Minibinder mutations against ribosome-binding factor A

Target, bacterial ribosome-binding factor A: MSKRTEQIGGIIAKIISKILRDEIRDPRLGGLITITGVDVSKDLRNARVYWSVIGDEEVWREAEDGFKKAKGYIQRLVAQRLILKVTPRLEFVPDHTMERAQRIEMIIEELTHKDGE

Starting binder, 73 residues: SAAETLEKAIRIARKFLRDLDLSPRQRKSARRQLRRLKRMKNSGDYSGPQVKRMYQQLRFHYPIFPPYFRRDQ

Backbone model:
Amino acid sequence: MSKRTEQIGGIIAKIISKILRDEIRDPRLGGLITITGVDVSKDLRNARVYWSVIGDEEVWREAEDGFKKAKGYIQRLVAQRLILKVTPRLEFVPDHTMERAQRIEMIIEELTHKDGE
Amino acid sequence: SAAETLEKAIRIARKFLRDLDLSPRQRKSARRQLRRLKRMKNSGDYSGPQVKRMYQQLRFHYPIFPPYFRRDQ
Repeated sequence: MSKRTEQIGGIIAKIISKILRDEIRDPRLGGLITITGVDVSKDLRNARVYWSVIGDEEVWREAEDGFKKAKGYIQRLVAQRLILKVTPRLEFVPDHTMERAQRIEMIIEELTHKDGE
Repeated sequence: SAAETLEKAIRIARKFLRDLDLSPRQRKSARRQLRRLKRMKNSGDYSGPQVKRMYQQLRFHYPIFPPYFRRDQ
């Protein structure tokens, strides 16, 4: 079951990545967006789609708005390409892991970095 | 140095355009990132933290961009 959900998650990630490249005209989703992971629920009814984008806070906000607008369209395209009896309902979640890790690293450097301390 | 980090960021931004099969909008976004980095280099108008953030975003995204977008090597 967990191997199956991992396989389905990987397939969804590939499908959504191709949709973003080939099927989306919304400029808010035209950025350099990476699908960083897809967590499919054990019952296969839900999938969290983690995404990241290159840019500042405005670019991130635009992408969030773009995903909200395009959710139904993307859901429909995934259902067409993912041959299952029930397609997982998608939730698009911004992945700030890289930003958080960088901020923690900078704080640690500020607290511990001193020549001659 | 910040200048060295900026050069690394420029090189990765070029790899996005060279190596990946991007849509027209994605390609425009990559070109915009590259133009911004080049303007920073030419003007000298940037800070270390700014450059580090841009470099780390590019470094993070490039190796995990899905392989089926890549052109033949």

The binder's third helix lies across target strand residues Thr34, Thr36, Ser52 and Ile54 and reaches the target helix bearing Met98, Glu99 and Gln102. Its second helix meets the target loop from Arg25 to Leu32, and its tail rests against target Lys14, Ser17, Lys18 and Arg21. Every complex here is a computed model, so all binding outcomes are predictions rather than measurements. Mutations are always in the binder, and each mutant is compared with the parent sequence, the best design up to that point.

Mutant 1. Ser29Gln + Tyr68Ile. Ser29, in helix 2, hydrogen-bonds to the backbone of target Gly30, and the tail's Tyr68 to target Ser17 and the Lys14 backbone. In this binder, the pair sharply reduces predicted binding. No reliable pose emerges. Glutamine may be too long to sit against the target loop, and isoleucine lacks tyrosine's hydroxyl, but either mutation could be responsible.

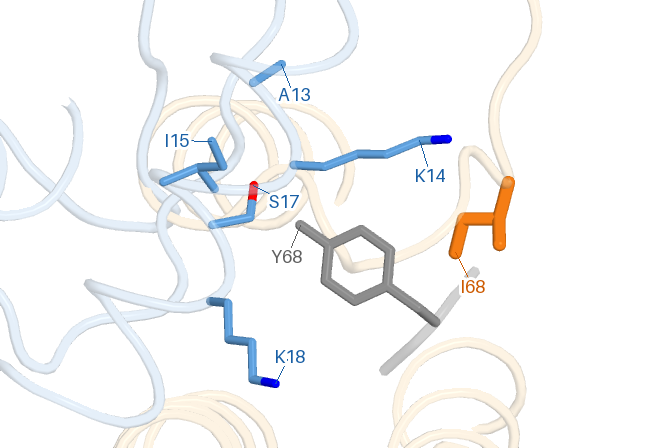
Tyr68Ile, laid onto the parent's pose near target Lys14, Ser17 and Lys18, with the old side chain gray, the new one orange and target residues blue. These views use one predicted model apiece and draw its polar contacts as dashes; the text counts only contacts that most of the models share.

Mutant 2. Leu58Ser. Leu58, in helix 3, only grazes target Ile54. For this binder, the mutation is predicted to hinder binding severely. The model finds no dependable placement. So faint a contact hardly explains this; the leucine may instead support the binder's own fold, which a small polar side chain would do poorly.

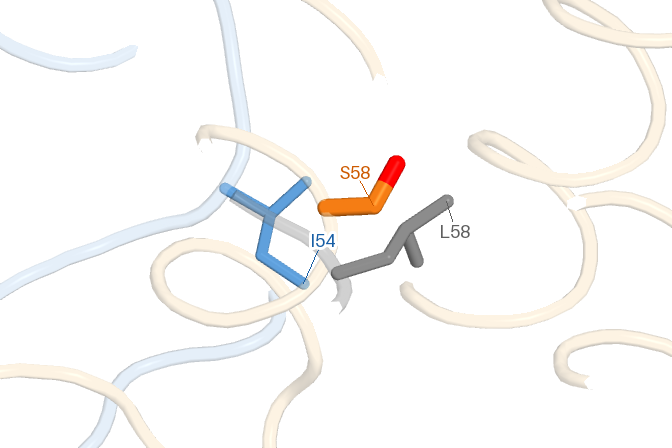
Leu58Ser, laid onto the parent's pose beside target Ile54.

Mutant 3. Gln56Glu + Leu58Ala + Phe65His. Gln56, in helix 3, hydrogen-bonds to target Gln102, Leu58 skims target Ile54, and the tail's Phe65 leans on target Leu32. Following these mutations, the target is expected to be bound less well than by the parent sequence. Glu56 sits near the like-charged target Glu105, His65 trades target Leu32 for Thr34, and binder Gln33 and Ile64 lose contacts. Charge repulsion and poorer hydrophobic packing may both contribute.

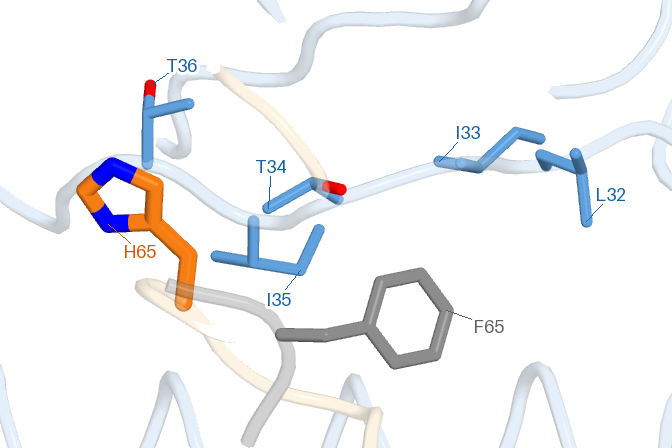
Phe65His with target Leu32, Ile33, Thr34 and Thr36.

Mutant 4. Leu22Phe + Arg25Phe + Phe65Tyr. Leu22, in the loop before helix 2, brushes target Arg21. Arg25, in helix 2, hydrogen-bonds to the backbone of target Arg25 and touches target Pro27 and Gly30, while Phe65 meets target Leu32. Compared with the parent sequence, this mutant shows a large loss of predicted affinity. Phe22 reaches target Leu32, which Tyr65 now hardly contacts, and Phe25 lies along the target loop without the hydrogen bond. The added rings may fit awkwardly together.

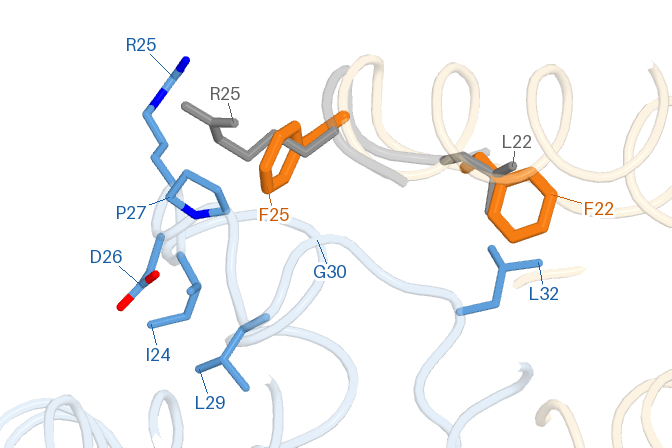
Arg25Phe and Leu22Phe with target Arg25, Asp26, Pro27, Gly30 and Leu32.

Mutant 5. Arg25Gln + Gln26Lys. Arg25 runs along the target loop, and its neighbor Gln26 rests on target Arg21 and makes a backbone-to-backbone hydrogen bond with target Gly30. In this binder, the two mutations reduce modeled binding. Gln25 keeps the hydrogen bond but loses target Pro27, and Lys26 bonds to the backbone of target Leu29 and Gly31 instead. Thinner coverage of the loop, or a positive charge introduced near target Arg21, could be the cost.

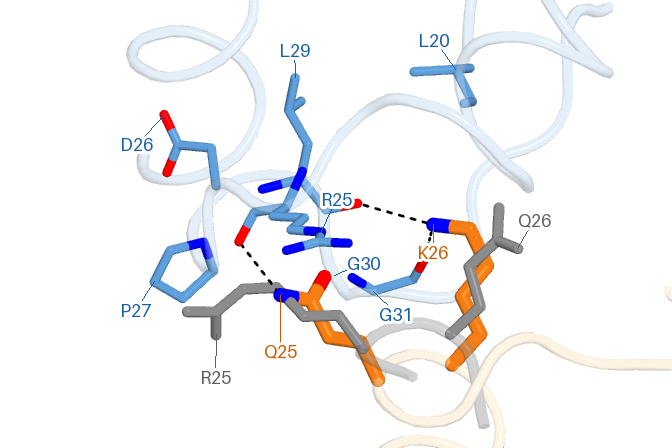
Arg25Gln and Gln26Lys with target Arg25, Pro27, Leu29, Gly30 and Gly31.

Mutant 6. Leu58Gln + Phe69Tyr. Leu58 is at the fringe of target Ile54, and the tail's Phe69 lies against target Ser17, Lys18 and Arg21. For this binder, the pair hinders predicted binding. The binder docks differently, with Gln58 against target Arg103 and Tyr69 making no lasting contact. This again suggests that Leu58 helps hold the original arrangement, although the added hydroxyl at 69 could also be the cause.

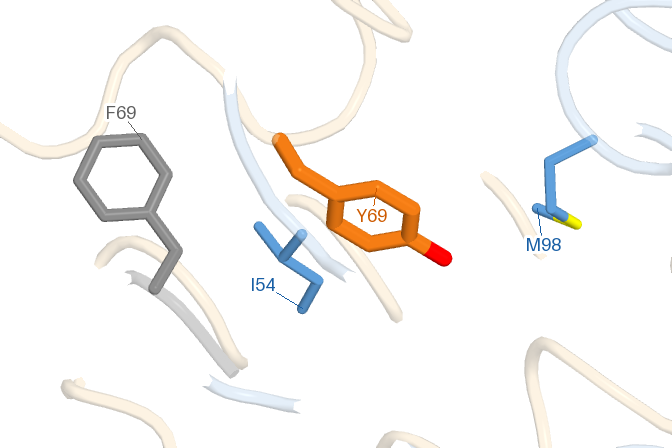
Phe69Tyr, with the parent laid onto the new pose, near target Ile54 and Met98.

Mutant 7. Arg25Lys + Gln26His. The original residues together hold the target loop around Gly30, with Gln26 also touching target Arg21. Following this pair, the target is predicted to be bound far worse than by the parent sequence. The pose is too uncertain to read contacts from. Keeping a positive charge at 25 does not suffice here, and a rigid histidine ring may suit position 26 poorly.

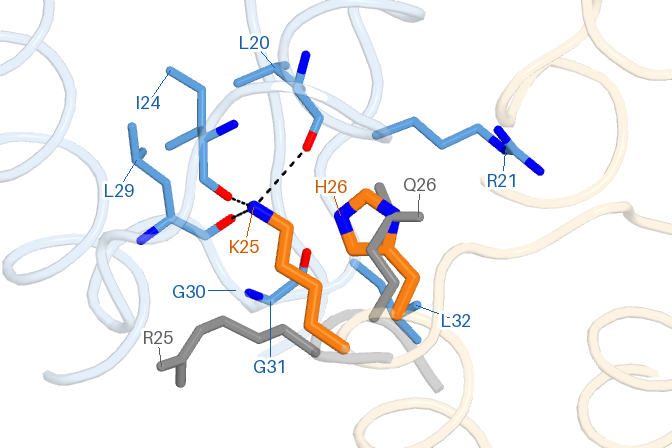
Arg25Lys and Gln26His with target Arg21, Leu29, Gly30 and Leu32.

Mutant 8. Asp21Ala + Leu22Ile + Gln56Arg. Asp21, in the loop before helix 2, forms a salt bridge and a backbone hydrogen bond with target Arg21. Leu22 grazes that arginine, and Gln56 bonds to target Gln102. Relative to the parent sequence, the mutant shows a steep drop in computed affinity. Ala21 keeps only the backbone bond, Ile22 makes marginal contacts, and binder Gln26 leaves target Arg21. Arg56 gains a salt bridge to target Glu105, which apparently cannot offset the disturbance around the binder's loop.

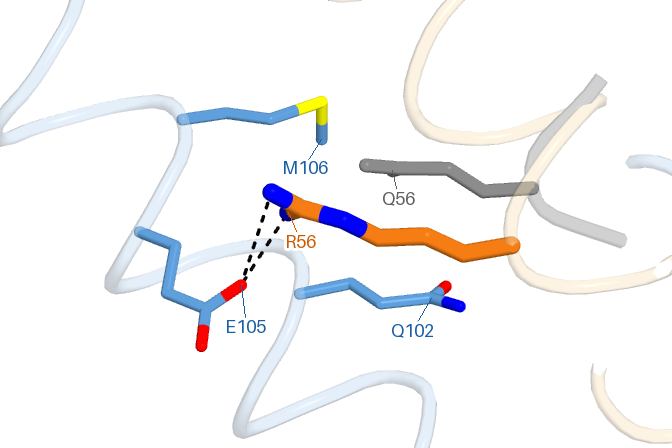
Gln56Arg with target Gln102, Glu105 and Met106.

Mutant 9. Ala3Arg + Gln33Ile. Ala3, in helix 1, has no persistent target contact, and Gln33, in helix 2, rests on target Ile54. In this binder, the pair boosts predicted binding. Arg3 also stays clear of the target, while Ile33 keeps the Ile54 contact. Replacing a polar amide with a hydrocarbon against this hydrophobic residue is the likelier explanation, though an indirect effect of Arg3 cannot be excluded. Both mutations enter the parent sequence.

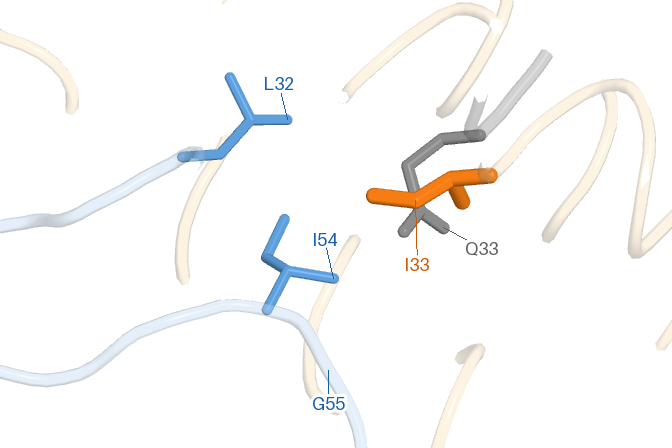
Gln33Ile with target Leu32, Ile54 and Gly55.

Mutant 10. Arg36Phe + Phe69Ile. In the current parent, Arg36 of helix 2 forms a salt bridge with target Asp56, and Phe69 contacts target Ser17 and Arg21. For this binder, the pair is predicted to hinder binding greatly. Neither new residue holds on to the target, the pose shifts, and binder Ser29 and Gln57 lose hydrogen bonds to target Gly30 and Glu99. Removing supports on separate sides of the interface probably lets the binder slide.

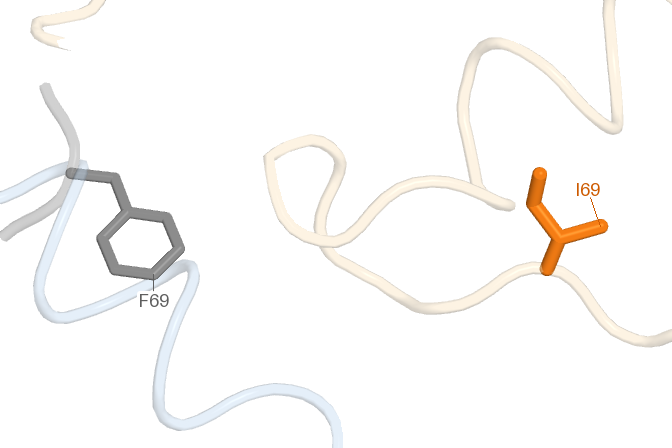
Phe69Ile, with the parent laid onto the new pose and no target residue near enough to draw.

Mutant 11. His61Tyr. His61, in helix 3, hydrogen-bonds to target Thr34 and Ser52 and nestles against target Val53 and Ile54. Following this single mutation, the target is expected to be bound much more weakly than by the parent sequence. Tyr61 keeps the Ser52 bond but loses Thr34 and reaches target Met98. Binder Gln26, Arg53 and Phe60 also lose contacts. Histidine's compact ring can bridge the two target hydroxyls, whereas the longer tyrosine probably pushes the surrounding interface out of place.

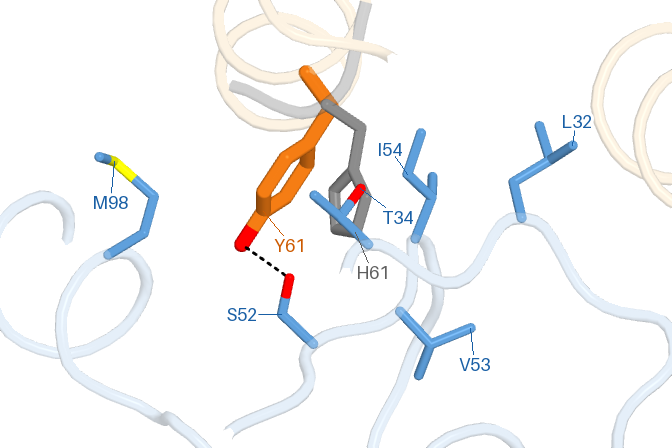
His61Tyr with target Thr34, Ser52, Val53, Ile54 and Met98.

Mutant 12. Gln26Tyr + His61Ala + Phe65Leu. Gln26 touches target Arg21, Gly30 and Leu32, His61 bridges target Thr34 and Ser52, and Phe65 covers target Leu32. Against the parent sequence, this mutant shows a major loss of predicted affinity. No trustworthy complex forms in the model. Alanine cannot make histidine's side-chain hydrogen bonds, a plausible cause, but the bulkier residue at 26 and the smaller one at 65 may share the blame.

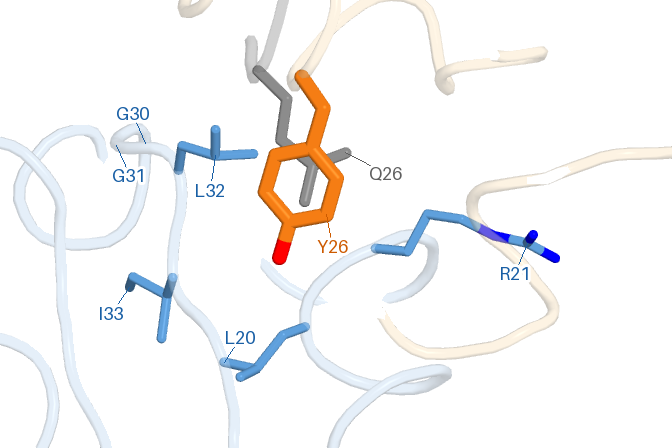
Gln26Tyr with target Arg21, Gly30, Gly31 and Leu32.

Mutant 13. Arg25Lys + Gln57Met + Tyr68His. Arg25 lines the target loop, and Tyr68 touches target Lys14. Gln57, in helix 3, sits between target Ile54 and Met98 and hydrogen-bonds to target Glu99 and the Gly55 backbone. In this binder, the combination strongly reduces computed binding. The model settles on no clear pose. Methionine is about as long as glutamine but lacks its amide, which may matter, though Lys25 has now appeared in two mutants that dock unreliably.

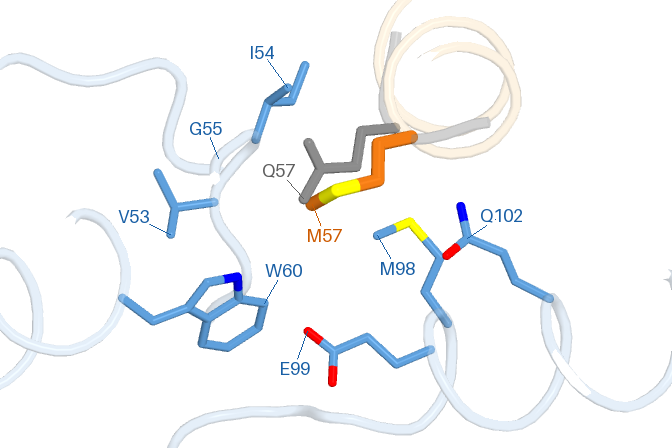
Gln57Met with target Ile54, Gly55, Met98 and Glu99.

Mutant 14. Ser29Ala + Gln57Leu. Ser29 bonds to the backbone of target Gly30, and Gln57 to target Gly55 and Glu99. For this binder, the pair hinders predicted binding badly. Both replacements make only glancing contacts, and the backbone bond between binder Gln26 and target Gly30 disappears too. Exposed target backbone needs polar partners, and these nonpolar side chains probably leave it unsatisfied.

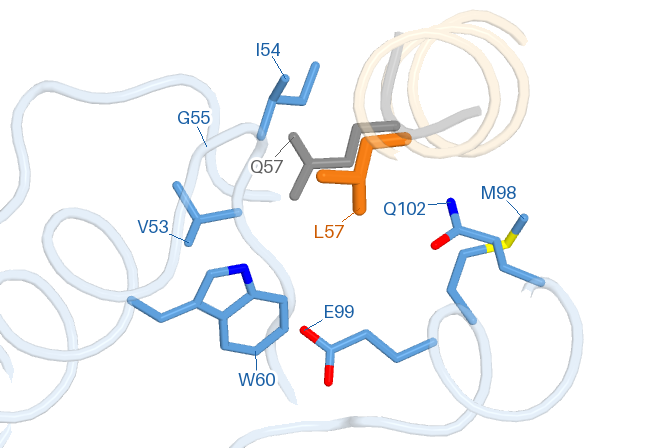
Gln57Leu with target Ile54, Gly55, Met98 and Glu99.

Mutant 15. Arg25Met. Binder Arg25 bonds to the backbone of target Arg25 and lies against that residue, Pro27 and Gly30. Following this mutation, the target is predicted to be bound better than by the parent sequence. Met25 gives up the hydrogen bond but keeps the packing and adds target Asp26. A flexible, uncharged chain may follow the loop well without placing a positive charge beside the target's arginine. The earlier phenylalanine and glutamine were also uncharged, but differ in shape or polarity and came with other mutations. Met25 is carried forward.

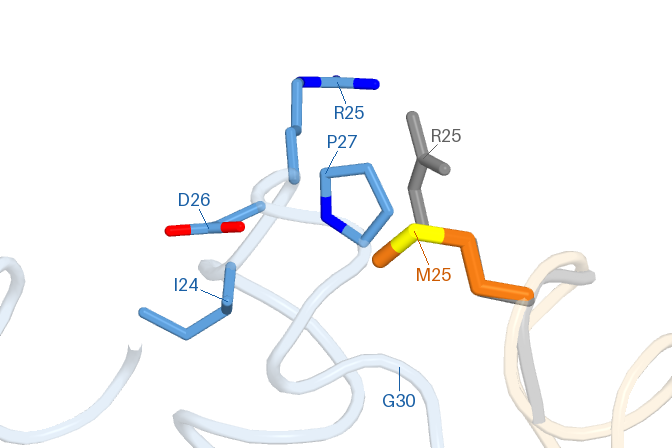
Arg25Met with target Arg25, Asp26, Pro27 and Gly30.

Mutant 16. Gln26Leu + Tyr68Gln. Gln26 contacts target Arg21 and the Gly30 backbone, and Tyr68 now rests on target Ser17. In comparison to the parent sequence, the mutant shows a large fall in modeled affinity. Leu26 touches target Arg21 and Leu32 but loses the backbone bond, while Gln68 merely skims target Lys14 and Lys18. Binder Asp21 loses its salt bridge, and Met25 slips off target Asp26 and Pro27, suggesting that the start of helix 2 is no longer well seated.

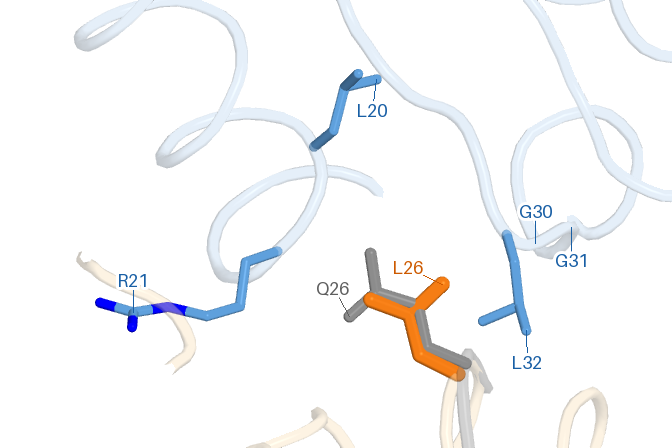
Gln26Leu with target Arg21, Gly30, Gly31 and Leu32.

Mutant 17. Gln56His + Gln57Ile + Phe60Leu. Along helix 3, Gln56 touches target Gln102, Gln57 bonds to the target Gly55 backbone, and Phe60 spans target Thr36 and Met98. In this binder, the three mutations greatly reduce predicted binding. His56 gains hydrogen bonds to target Glu105 and Glu109, but Ile57 loses Gly55, Leu60 loses Thr36, and binder His61 loses its Thr34 bond. Helix 3 seems to drift from the target's strands toward its helix, a poor exchange.

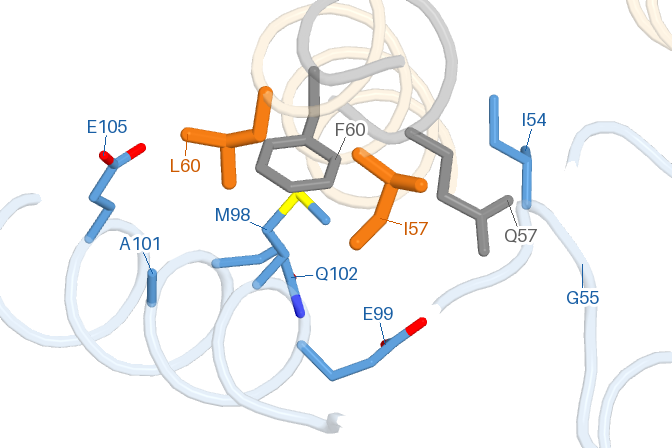
Gln57Ile and Phe60Leu with target Ile54, Gly55, Met98, Glu99 and Gln102.

Mutant 18. Asp21Tyr + Val51Ala + Gln56Gly. Asp21 forms a salt bridge with target Arg21, Val51 in helix 3 has no stable target contact, and Gln56 leans on target Gln102. For this binder, the combination helps predicted binding. Tyr21 makes a backbone hydrogen bond to target Arg21 in place of the salt bridge, Ala51 stays off the target, and Gly56 hardly reaches it. Binder Arg53 gains a salt bridge to target Glu57, and Phe65 gains target Thr34. Removing the side chain at 56 may let helix 3 settle, but no mutation here is tested alone. All three are kept.

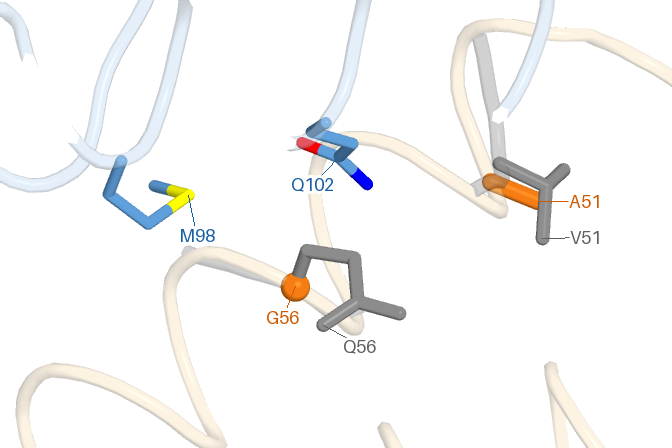
Gln56Gly and Val51Ala with target Met98 and Gln102.

The best design overall carries Ala3Arg + Asp21Tyr + Arg25Met + Gln33Ile + Val51Ala + Gln56Gly. It is predicted to bind far better than the starting binder, with a confidently modeled interface.

Final binder: SARETLEKAIRIARKFLRDLYLSPMQRKSARRILRRLKRMKNSGDYSGPQAKRMYGQLRFHYPIFPPYFRRDQ

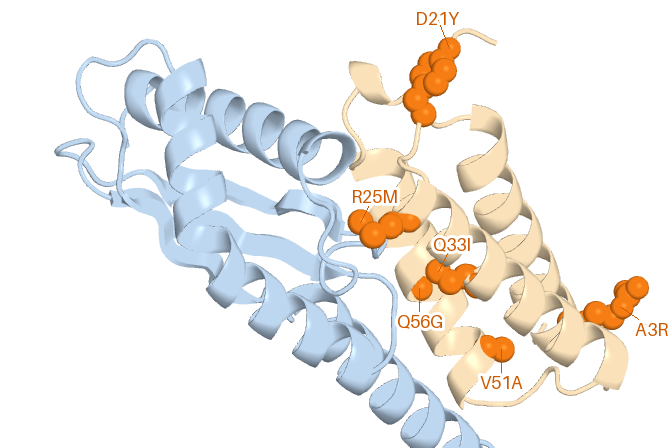
The whole final complex, with the target pale blue, the binder pale orange and side chains that differ from the start as orange spheres.

The predictions favor a binder with precise polar contacts set among hydrophobic ones. In helix 3, they favor a compact histidine at 61 to bridge target Thr34 and Ser52, and a glutamine at 57 to bond to target Gly55 and Glu99. Around these, binder Phe16 and Ile33 cover target Ile54, Phe60 covers target Thr36 and Met98, and Phe65 covers target Leu32. At the target's Arg25 to Gly30 loop, the favored set is a flexible nonpolar methionine at 25, glutamine at 26 and a small hydrogen-bonding serine at 29. Binder Lys52 and Arg53 pair with target glutamates, and the aromatic Tyr68 and Phe69 rest on the target's Lys14 to Arg21 helix.

The models argue against tyrosine at 61 and against replacing Leu58, despite its marginal contact. They also disfavor nonpolar residues at 57, substitutions at 26 and 29, and changes to the tail's aromatic residues, although that evidence comes from combined mutations. Position 56 needs no side chain, and mutants that gain bonds from it to target Glu105 while loosening the existing interface are predicted to bind much worse.